A nanobody against a CoA-binding domain-containing protein

Our target is a CoA-binding domain-containing protein from Eubacteriales, possibly a single domain of it: MNFFKYDSWAVVAKDYSSGSKSYKIIELLKNHECNVVGINYENNIQTNNIFIYESLKDVPHNIDVVVIVDETIETYVILEEMELLDINNIWFEKDSYNDSIIKKAKSLNINVIYGISLFKEFNIY

Our starting nanobody, numbered sequentially rather than by an antibody scheme, is: QVQLQESGGGLVQPGGSLRLSCAASGFPLSTSWMSWVRQAPGEGREWVSSIRGKGDTTFYADSVKGRFTIARDNVKNTLYLLMDSLKSDDTAVYYCARRGASPHDGGSWGQGTQVTVSS

Backbone model:
């Protein structure tokens, strides 16, 4: 699968501070010239010079891929927004999913990536 | 200190209605993303509904769309779940949750309120 063709990404995380997993993912995507925004429902978050929105609905442009960094209830809301906005690719990072959420995403005809590291796909290949 | 207290559950016949309440303290509901989640016996927690903090955008699981309504009263700092056309499959303990609650993090959840739909 060629994910390098996608240039608009949304990273859903609880923490965007330096040293966090989301911070590193955002840096990786920016280094590959992707347009990256954050999705987070708490204010007071340090960032990598990106815009952070409360929800996918608030983003003023199309999103190609959604990355889920943390396992939270909000993932179900993210999936509902993806269906409504016709966003069809979701990438679950390590420890961000369970069988129920994966089944839900697939039932919405969303292309689901899990068990594969973003760092492996972007930096090594 | 953030606290959430669910109430309003009970025994109801199929087709009946209930209103659940979630009294919040330690933060304003008007700016908080809030959710209802339920857990049936022997099952994991299932997301039911959410409401955005900034606006009144609401989201519903397919199993409850058209039957349940999430709402909040910012004066009373209380979240509601208005449940209509109840079915036996709606039998569960219902919990409210603030943004960031993990299905596996029991420390951020209250006692819940039992809803039983049975003839």
């Amino acid at each position: 699968m060629n994910f390098f063709k996608y240039d608009s990404w949304a990273v859903v995380a609880k923490d965007y501070s330096s040293g966090s997993k989301s911070y590193k993912i955002i840096e990786l995507l920016k280094n590959h010239e992707c347009n990256v925004v954050g999705i987070n429902y708490e204010n007071n978050i340090q960032t990598n010079n990106i815009f952070i929105y409360e929800s996918l609905k608030d983003v003023p442009h199309n999103i190609d891929v959604v990355v889920i960094v943390d396992e939270t209830i909000e993932t179900y809301v993210i999936l509902e927004e993806m269906e409504l906005l016709d966003i069809n690719n979701i990438w679950f990072e390590k420890d961000s999913y369970n069988d129920s959420i994966i089944k839900k995403a697939k039932s919405l005809n969303i292309n689901v990536i899990y068990g594969i590291s973003l760092f492996k796909e972007f930096n090594i290949y | 200190q953030v606290q959430l207290q669910e109430s309003g559950g009970g025994l109801v016949q199929p087709g009946g209605s209930l209103r659940l309440s979630c009294a919040a303290s330690g933060f304003p509901l008007s700016t908080s993303w809030m959710s209802w989640v339920r857990q049936a016996p022997g099952e994991g927690r299932e997301w039911v509904s959410s409401i955005r903090g900034k606006g009144d955008t609401t989201f519903y699981a397919d199993s409850v769309k058209g039957r349940f309504t999430i709402a909040r009263d910012n004066v009373k700092n209380t979240l509601y779940l208005l449940m209509d056309s109840l079915k036996s499959d709606d039998t569960a303990v219902y919990y409210c949750a603030r943004r960031g609650a993990s299905p596996h993090d029991g420390g951020s959840w209250g006692q819940g309120t039992q809803v039983t739909v049975s003839s």

Every structure and every effect on binding described here is a computer prediction, and none comes from a laboratory measurement.

We begin with two substitutions in the nanobody, Arg52Ile and Arg99Asp. Arg52, in CDR2, forms salt bridges with the target's Glu54 and Asp58. Arg99, in CDR3, hydrogen-bonds to target Asn40 and lies against Tyr41, Glu42 and Glu74. The mutant scores below the starting design, our baseline. It has no reliable bound arrangement. Removing positive charges and adding a negative one probably suits this acidic surface poorly, though we cannot separate the substitutions.

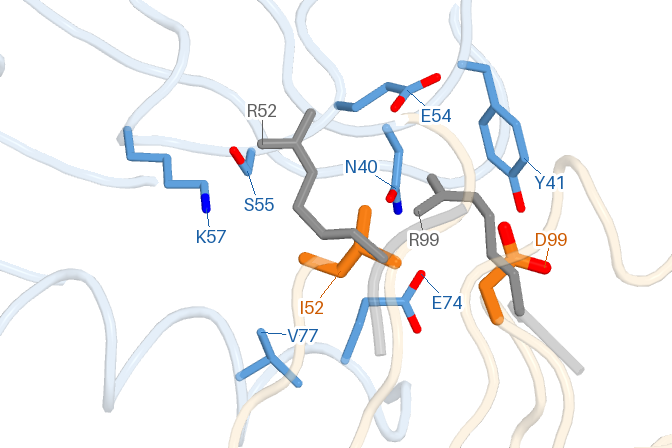
Arg52Ile and Arg99Asp, with old side chains in gray, new ones in orange, and target residues including Tyr41, Glu54 and Glu74 in blue. These views use one predicted model apiece and draw its polar contacts as dashes; some don't hold up in repeat predictions, and the text doesn't count them.

Next is Ala101Phe in CDR3, where the alanine's backbone hydrogen-bonds to the backbone of target Ile73. This scores below the baseline, and its placement on the target is uncertain. Where two backbones approach so closely, there may be little room for a ring.

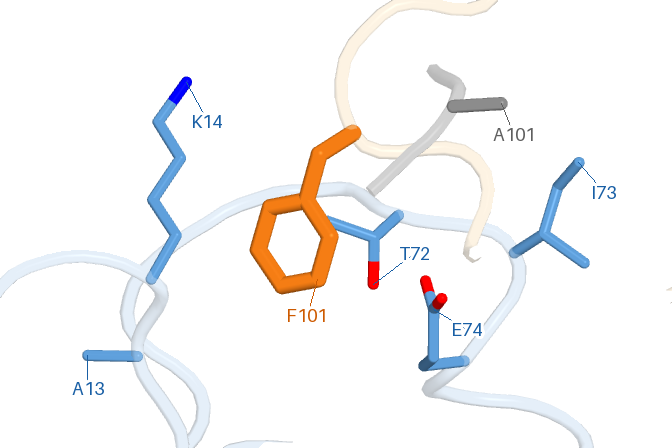
Ala101Phe beside target Lys14, Ile73 and Glu74.

Now we pair Ser35Ile with Arg52Tyr. Ser35, in CDR1, rests against target Ile73, while Arg52 bridges to target Glu54 and Asp58. Together the substitutions score below the baseline. No dependable complex emerges, and either the lost charge or crowding near Ile73 could be responsible.

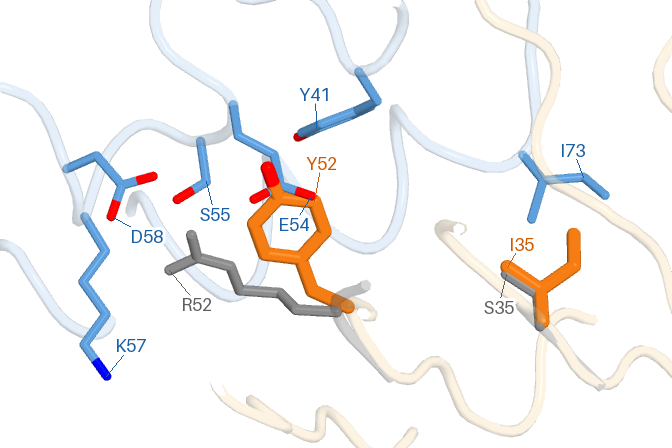
Ser35Ile and Arg52Tyr laid onto the earlier design's pose, with target Glu54, Asp58 and Ile73.

Arg52Lys alone changes the side chain facing target Glu54 and Asp58 from one positive group to another. The mutant scores below the baseline and cannot be placed with confidence. Charge alone seems insufficient, perhaps because arginine's broad guanidinium group spans neighbouring carboxylates better than lysine's amine.

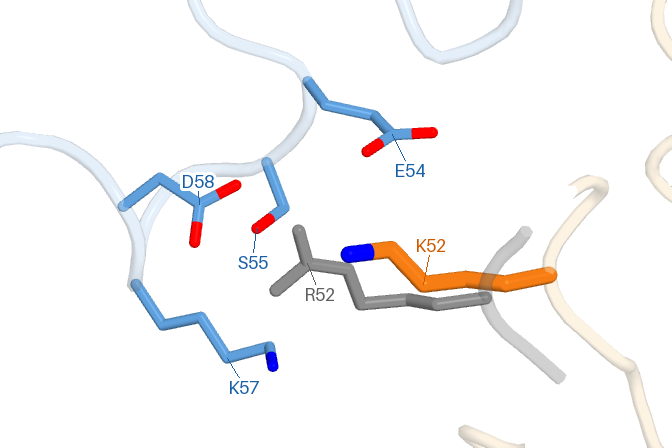
Arg52Lys with target Glu54, Ser55, Lys57 and Asp58.

In CDR3, His104Tyr replaces a histidine that hydrogen-bonds to target Glu71. It scores about level with the baseline, so histidine stays. Tyrosine only grazes Glu71, which suggests that the histidine's bond contributes little here.

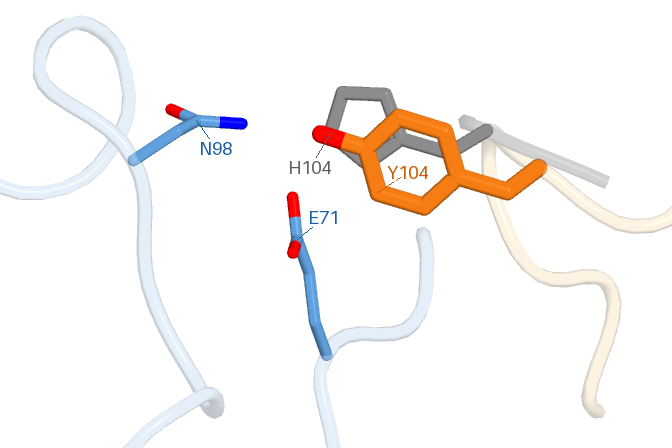
His104Tyr near target Glu71 and Asn98.

Gly53Pro changes a CDR2 glycine that just brushes target Glu54. The score is essentially unchanged, and proline is not kept. It touches Glu54 just as lightly, while the nanobody's Arg99 gains a salt bridge to target Glu42. The loop apparently tolerates a stiffer residue without profiting from it.

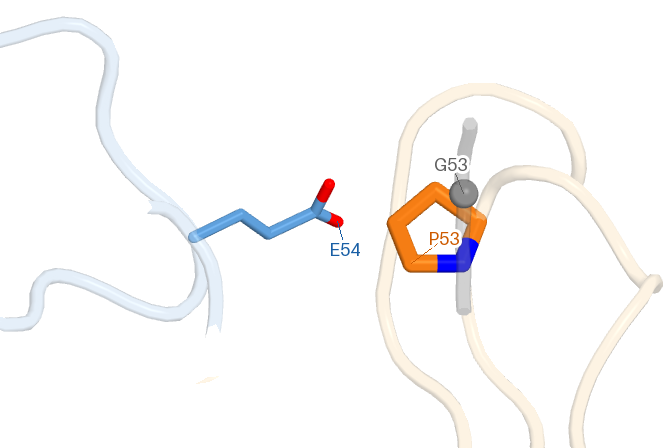
Gly53Pro next to target Glu54.

With Ala101Lys we return to the alanine whose backbone bonds to target Ile73. Lysine scores below the baseline and leaves no trustworthy pose. A positive charge might seem welcome near the target's glutamates, but taken with phenylalanine, this points to a limit on size.

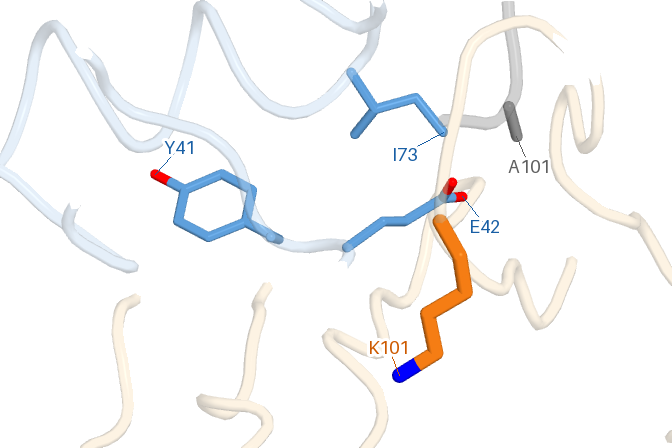
Ala101Lys laid onto the earlier design's pose, with target Tyr41, Glu42 and Ile73.

Ser32Val alters a CDR1 serine that has no consistent contact with the target. This mutant scores far above the baseline and takes its place. Valine makes no consistent contact either, so the contacts do not explain the gain. Its branched side chain may help shape the loop that carries the neighbouring Trp33.

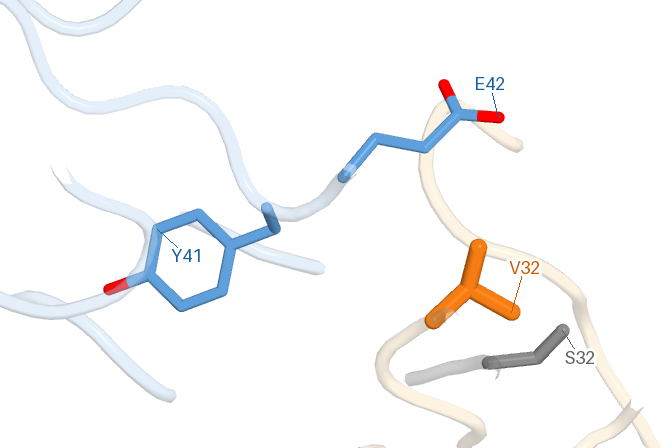
Ser32Val with target Tyr41 and Glu42.

Carrying Val32 forward, we try Trp33Phe with Arg99Asn. Trp33 lies against target Tyr41 and Val77 and hydrogen-bonds to the backbone of Glu54. Arg99 bonds to target Asn40 and touches Tyr41 and Glu42. The pair scores below the baseline. Phe33 meets target Tyr41, Glu74 and Val77, and Asn99 hydrogen-bonds to Glu42. Phenylalanine lacks the ring NH needed for the bond to Glu54, which may matter, but the asparagine could also contribute.

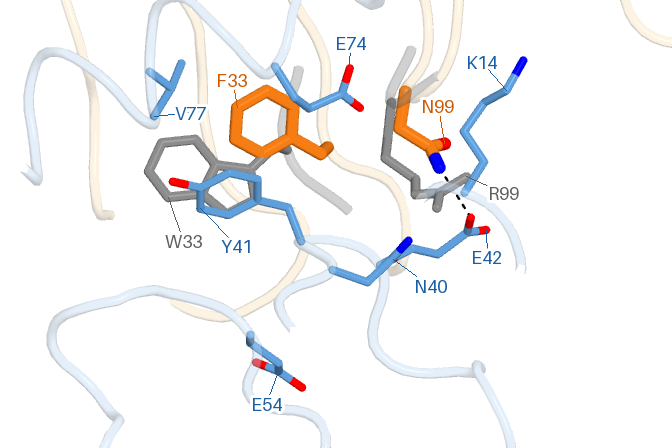
Trp33Phe and Arg99Asn among target Tyr41, Glu42, Glu54, Glu74 and Val77.

Asp56Gln, in CDR2, replaces the salt-bridge partner of target Lys57. The result scores far below the baseline, with no convincing docked arrangement. Glutamine is longer and uncharged, so the likely cost is the ion pair with that lysine.

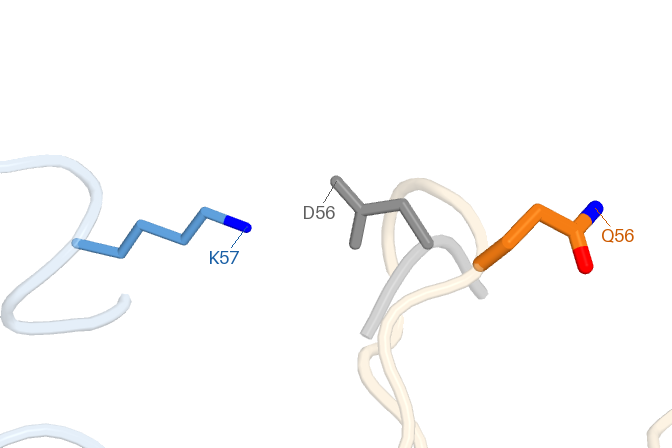
Asp56Gln beside target Lys57.

Then comes Trp33Tyr, at the tryptophan that spans target Tyr41 and Val77 and bonds to the Glu54 backbone. Tyrosine scores far below the baseline, and the nanobody's position becomes uncertain. Although tyrosine can donate a hydrogen bond, it probably cannot match the indole's combination of broad surface and donor position.

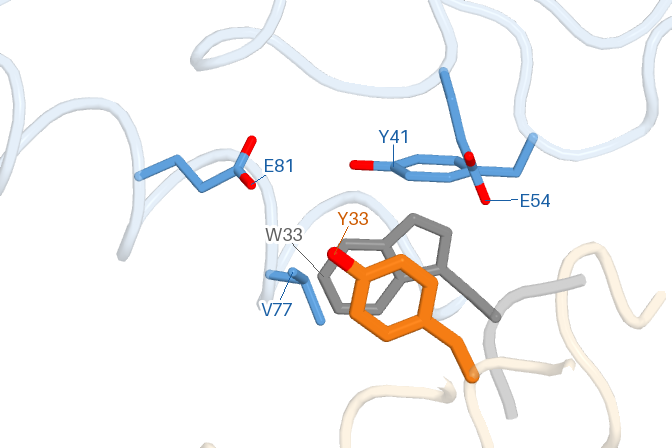
Trp33Tyr with target Tyr41, Glu54, Val77 and Glu81.

His104Ser revisits the CDR3 histidine, which in this baseline only skims target Glu71. Scoring above the baseline, the mutant becomes our new one. Ser104 hydrogen-bonds to Glu71, and the neighbouring Pro103 now settles against target Thr72 and Ile73. A small polar side chain may let the loop sit closer than either histidine or tyrosine allows.

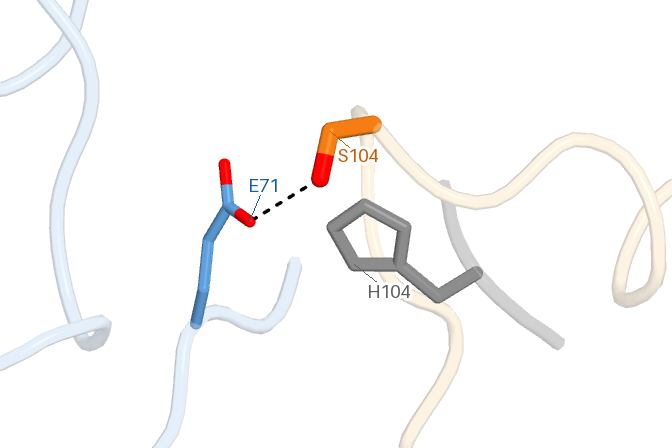
His104Ser and target Glu71, with the old binder laid onto the new pose.

On this background we try Arg52Lys again, with the arginine bridging target Glu54 and Asp58 close to the positive Lys57. Here it scores far below the baseline. Lysine keeps the bridge to Asp58 and hydrogen-bonds to target Ser55, but merely rests against Glu54. Contacts shift elsewhere too, and Val32 loses a contact it has by now made with target Glu42. Engaging both acids appears to be arginine's advantage.

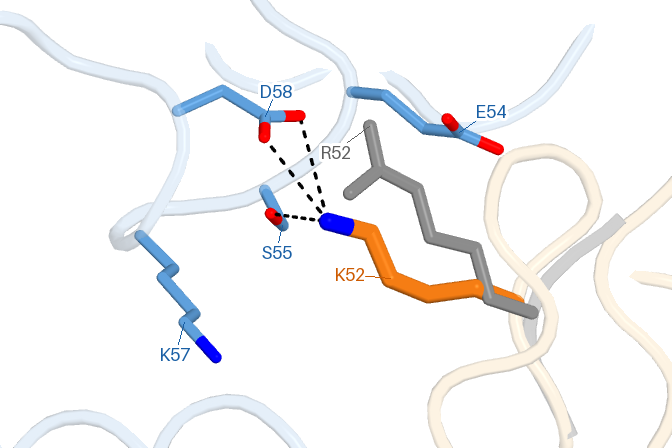
Arg52Lys among target Glu54, Ser55, Lys57 and Asp58.

Ala101His puts an imidazole on the residue that shares a backbone hydrogen bond with target Ile73. This one scores far below the baseline. Histidine finds no lasting partner, and the nanobody's Ser102 and Pro103 lose their contacts with target Glu71, although its Asp105 gains a salt bridge to target Lys14. As with phenylalanine and lysine, extra bulk probably displaces the loop.

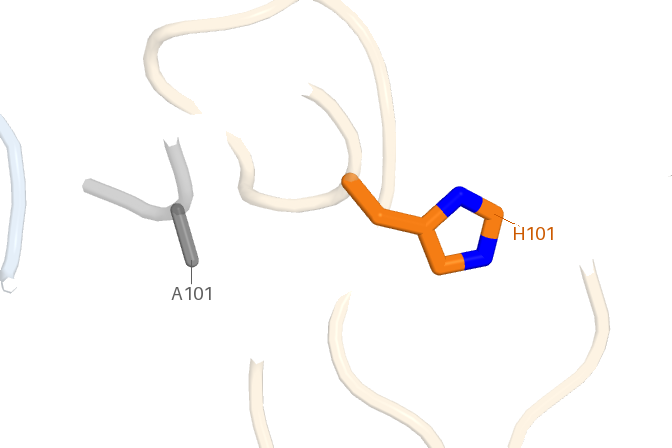
Ala101His, with the old binder laid onto the new pose.

Now take Arg99Thr with Ser102Asp, both in CDR3. In this baseline, Arg99 hydrogen-bonds to the backbone of target Ala13 and touches Lys14, Tyr41, Glu42 and Glu74. Ser102 bonds to the backbone of target Glu71. The combination scores above the baseline, and both substitutions are carried forward.

Thr99 sits against target Tyr41 and Glu74, and Asp102 against Lys14. The nanobody's Trp33 and Trp47 gain contacts with target Glu81 and Val77 respectively, while its Gly100 and Ala101 give up their backbone bonds to the target. Removing a positive charge near Lys14 and adding a negative one may help, but neither substitution is tested alone.

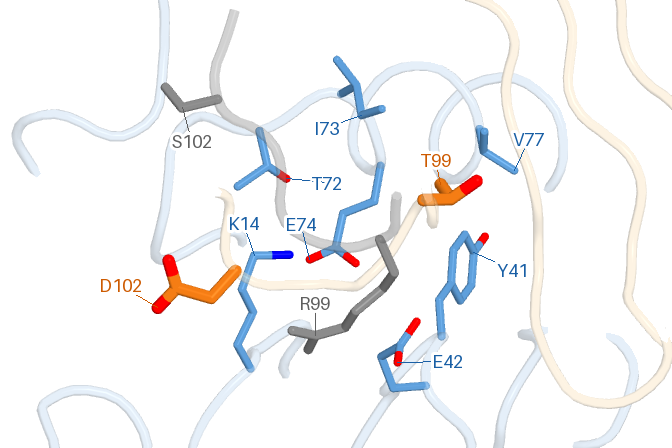
Arg99Thr and Ser102Asp with target Lys14, Tyr41, Glu42 and Glu74.

In CDR2 we combine Ser50Asp and Asp56Ser. Ser50 lightly touches target Val77, and Asp56 pairs with target Lys57. The mutant scores far below the baseline, without a reliable complex to inspect. Losing the salt bridge could be enough, judging by Asp56Gln, and a carboxylate beside the hydrophobic Val77 may add to the cost.

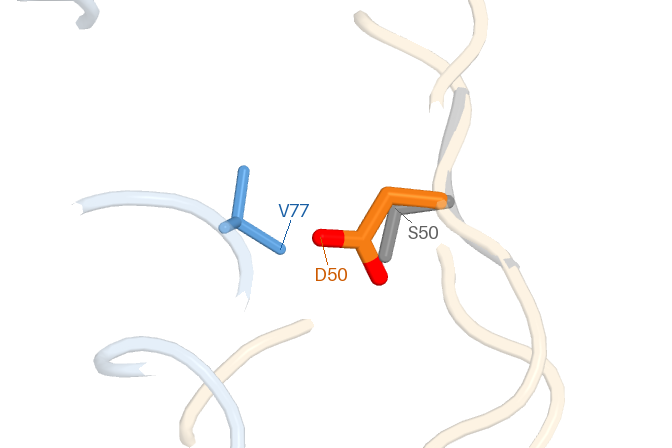
Ser50Asp laid onto the earlier design's pose, beside target Val77.

Ser35Val changes the CDR1 serine, now only in faint contact with target Ile73. Valine scores far below the baseline and yields no well-defined pose. As with the isoleucine tried earlier, a branched hydrophobic side chain may crowd this position, or the serine's hydroxyl may be missed.

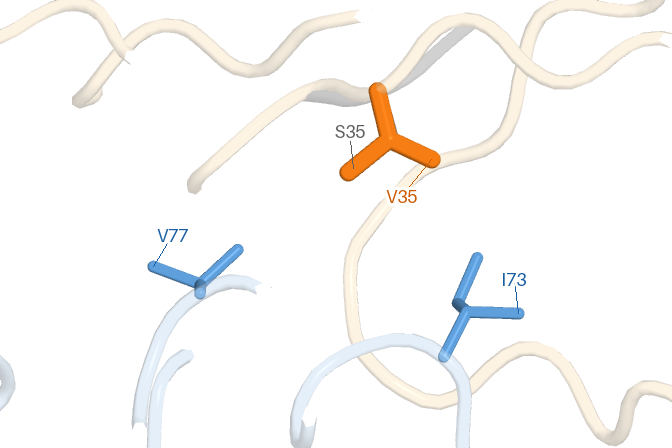
Ser35Val near target Ile73 and Val77.

The best design overall therefore carries Ser32Val, Arg99Thr, Ser102Asp and His104Ser. It scores far above the start, and its interface is predicted with confidence.

Its sequence is: QVQLQESGGGLVQPGGSLRLSCAASGFPLSTVWMSWVRQAPGEGREWVSSIRGKGDTTFYADSVKGRFTIARDNVKNTLYLLMDSLKSDDTAVYYCARTGADPSDGGSWGQGTQVTVSS

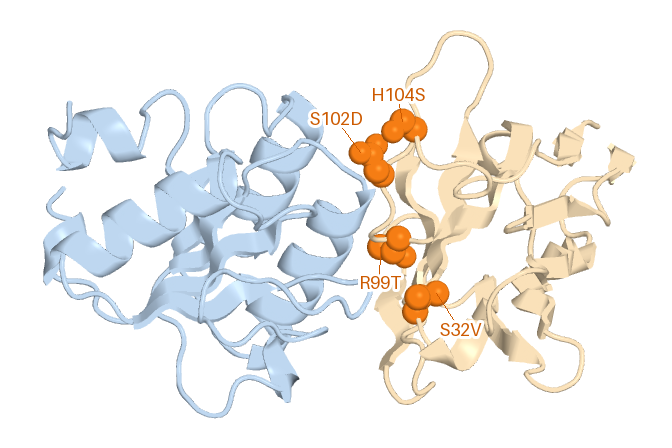
The whole final complex, with the target in pale blue, the nanobody in pale orange, and side chains that differ from the start as orange spheres.

So what does this target want from a binder? The predictions favor hydrophobic and aromatic cover for the target helix bearing Ile73, Tyr76, Val77, Glu80 and Glu81. The nanobody supplies it through Trp33, Phe59 and the framework residues Val37, Trp47 and Trp109. Of these, only position 33 is varied, and tryptophan is preferred.

Around that patch, the predictions favor matched charges: Arg52 for the target's Glu54 and Asp58, and Asp56 for its Lys57. The nanobody's Asp62 and Arg98, both untested, add salt bridges to target Lys104 and Glu42 respectively. Predicted binding also benefits from valine at nanobody position 32, a small polar serine at 104, and Thr99 together with Asp102.

The changes to avoid in the nanobody, by these predictions, are bulk at 101, branched hydrophobic residues at 35, smaller rings at 33, loss of the negative charge at 56, and replacing Arg52, even with lysine.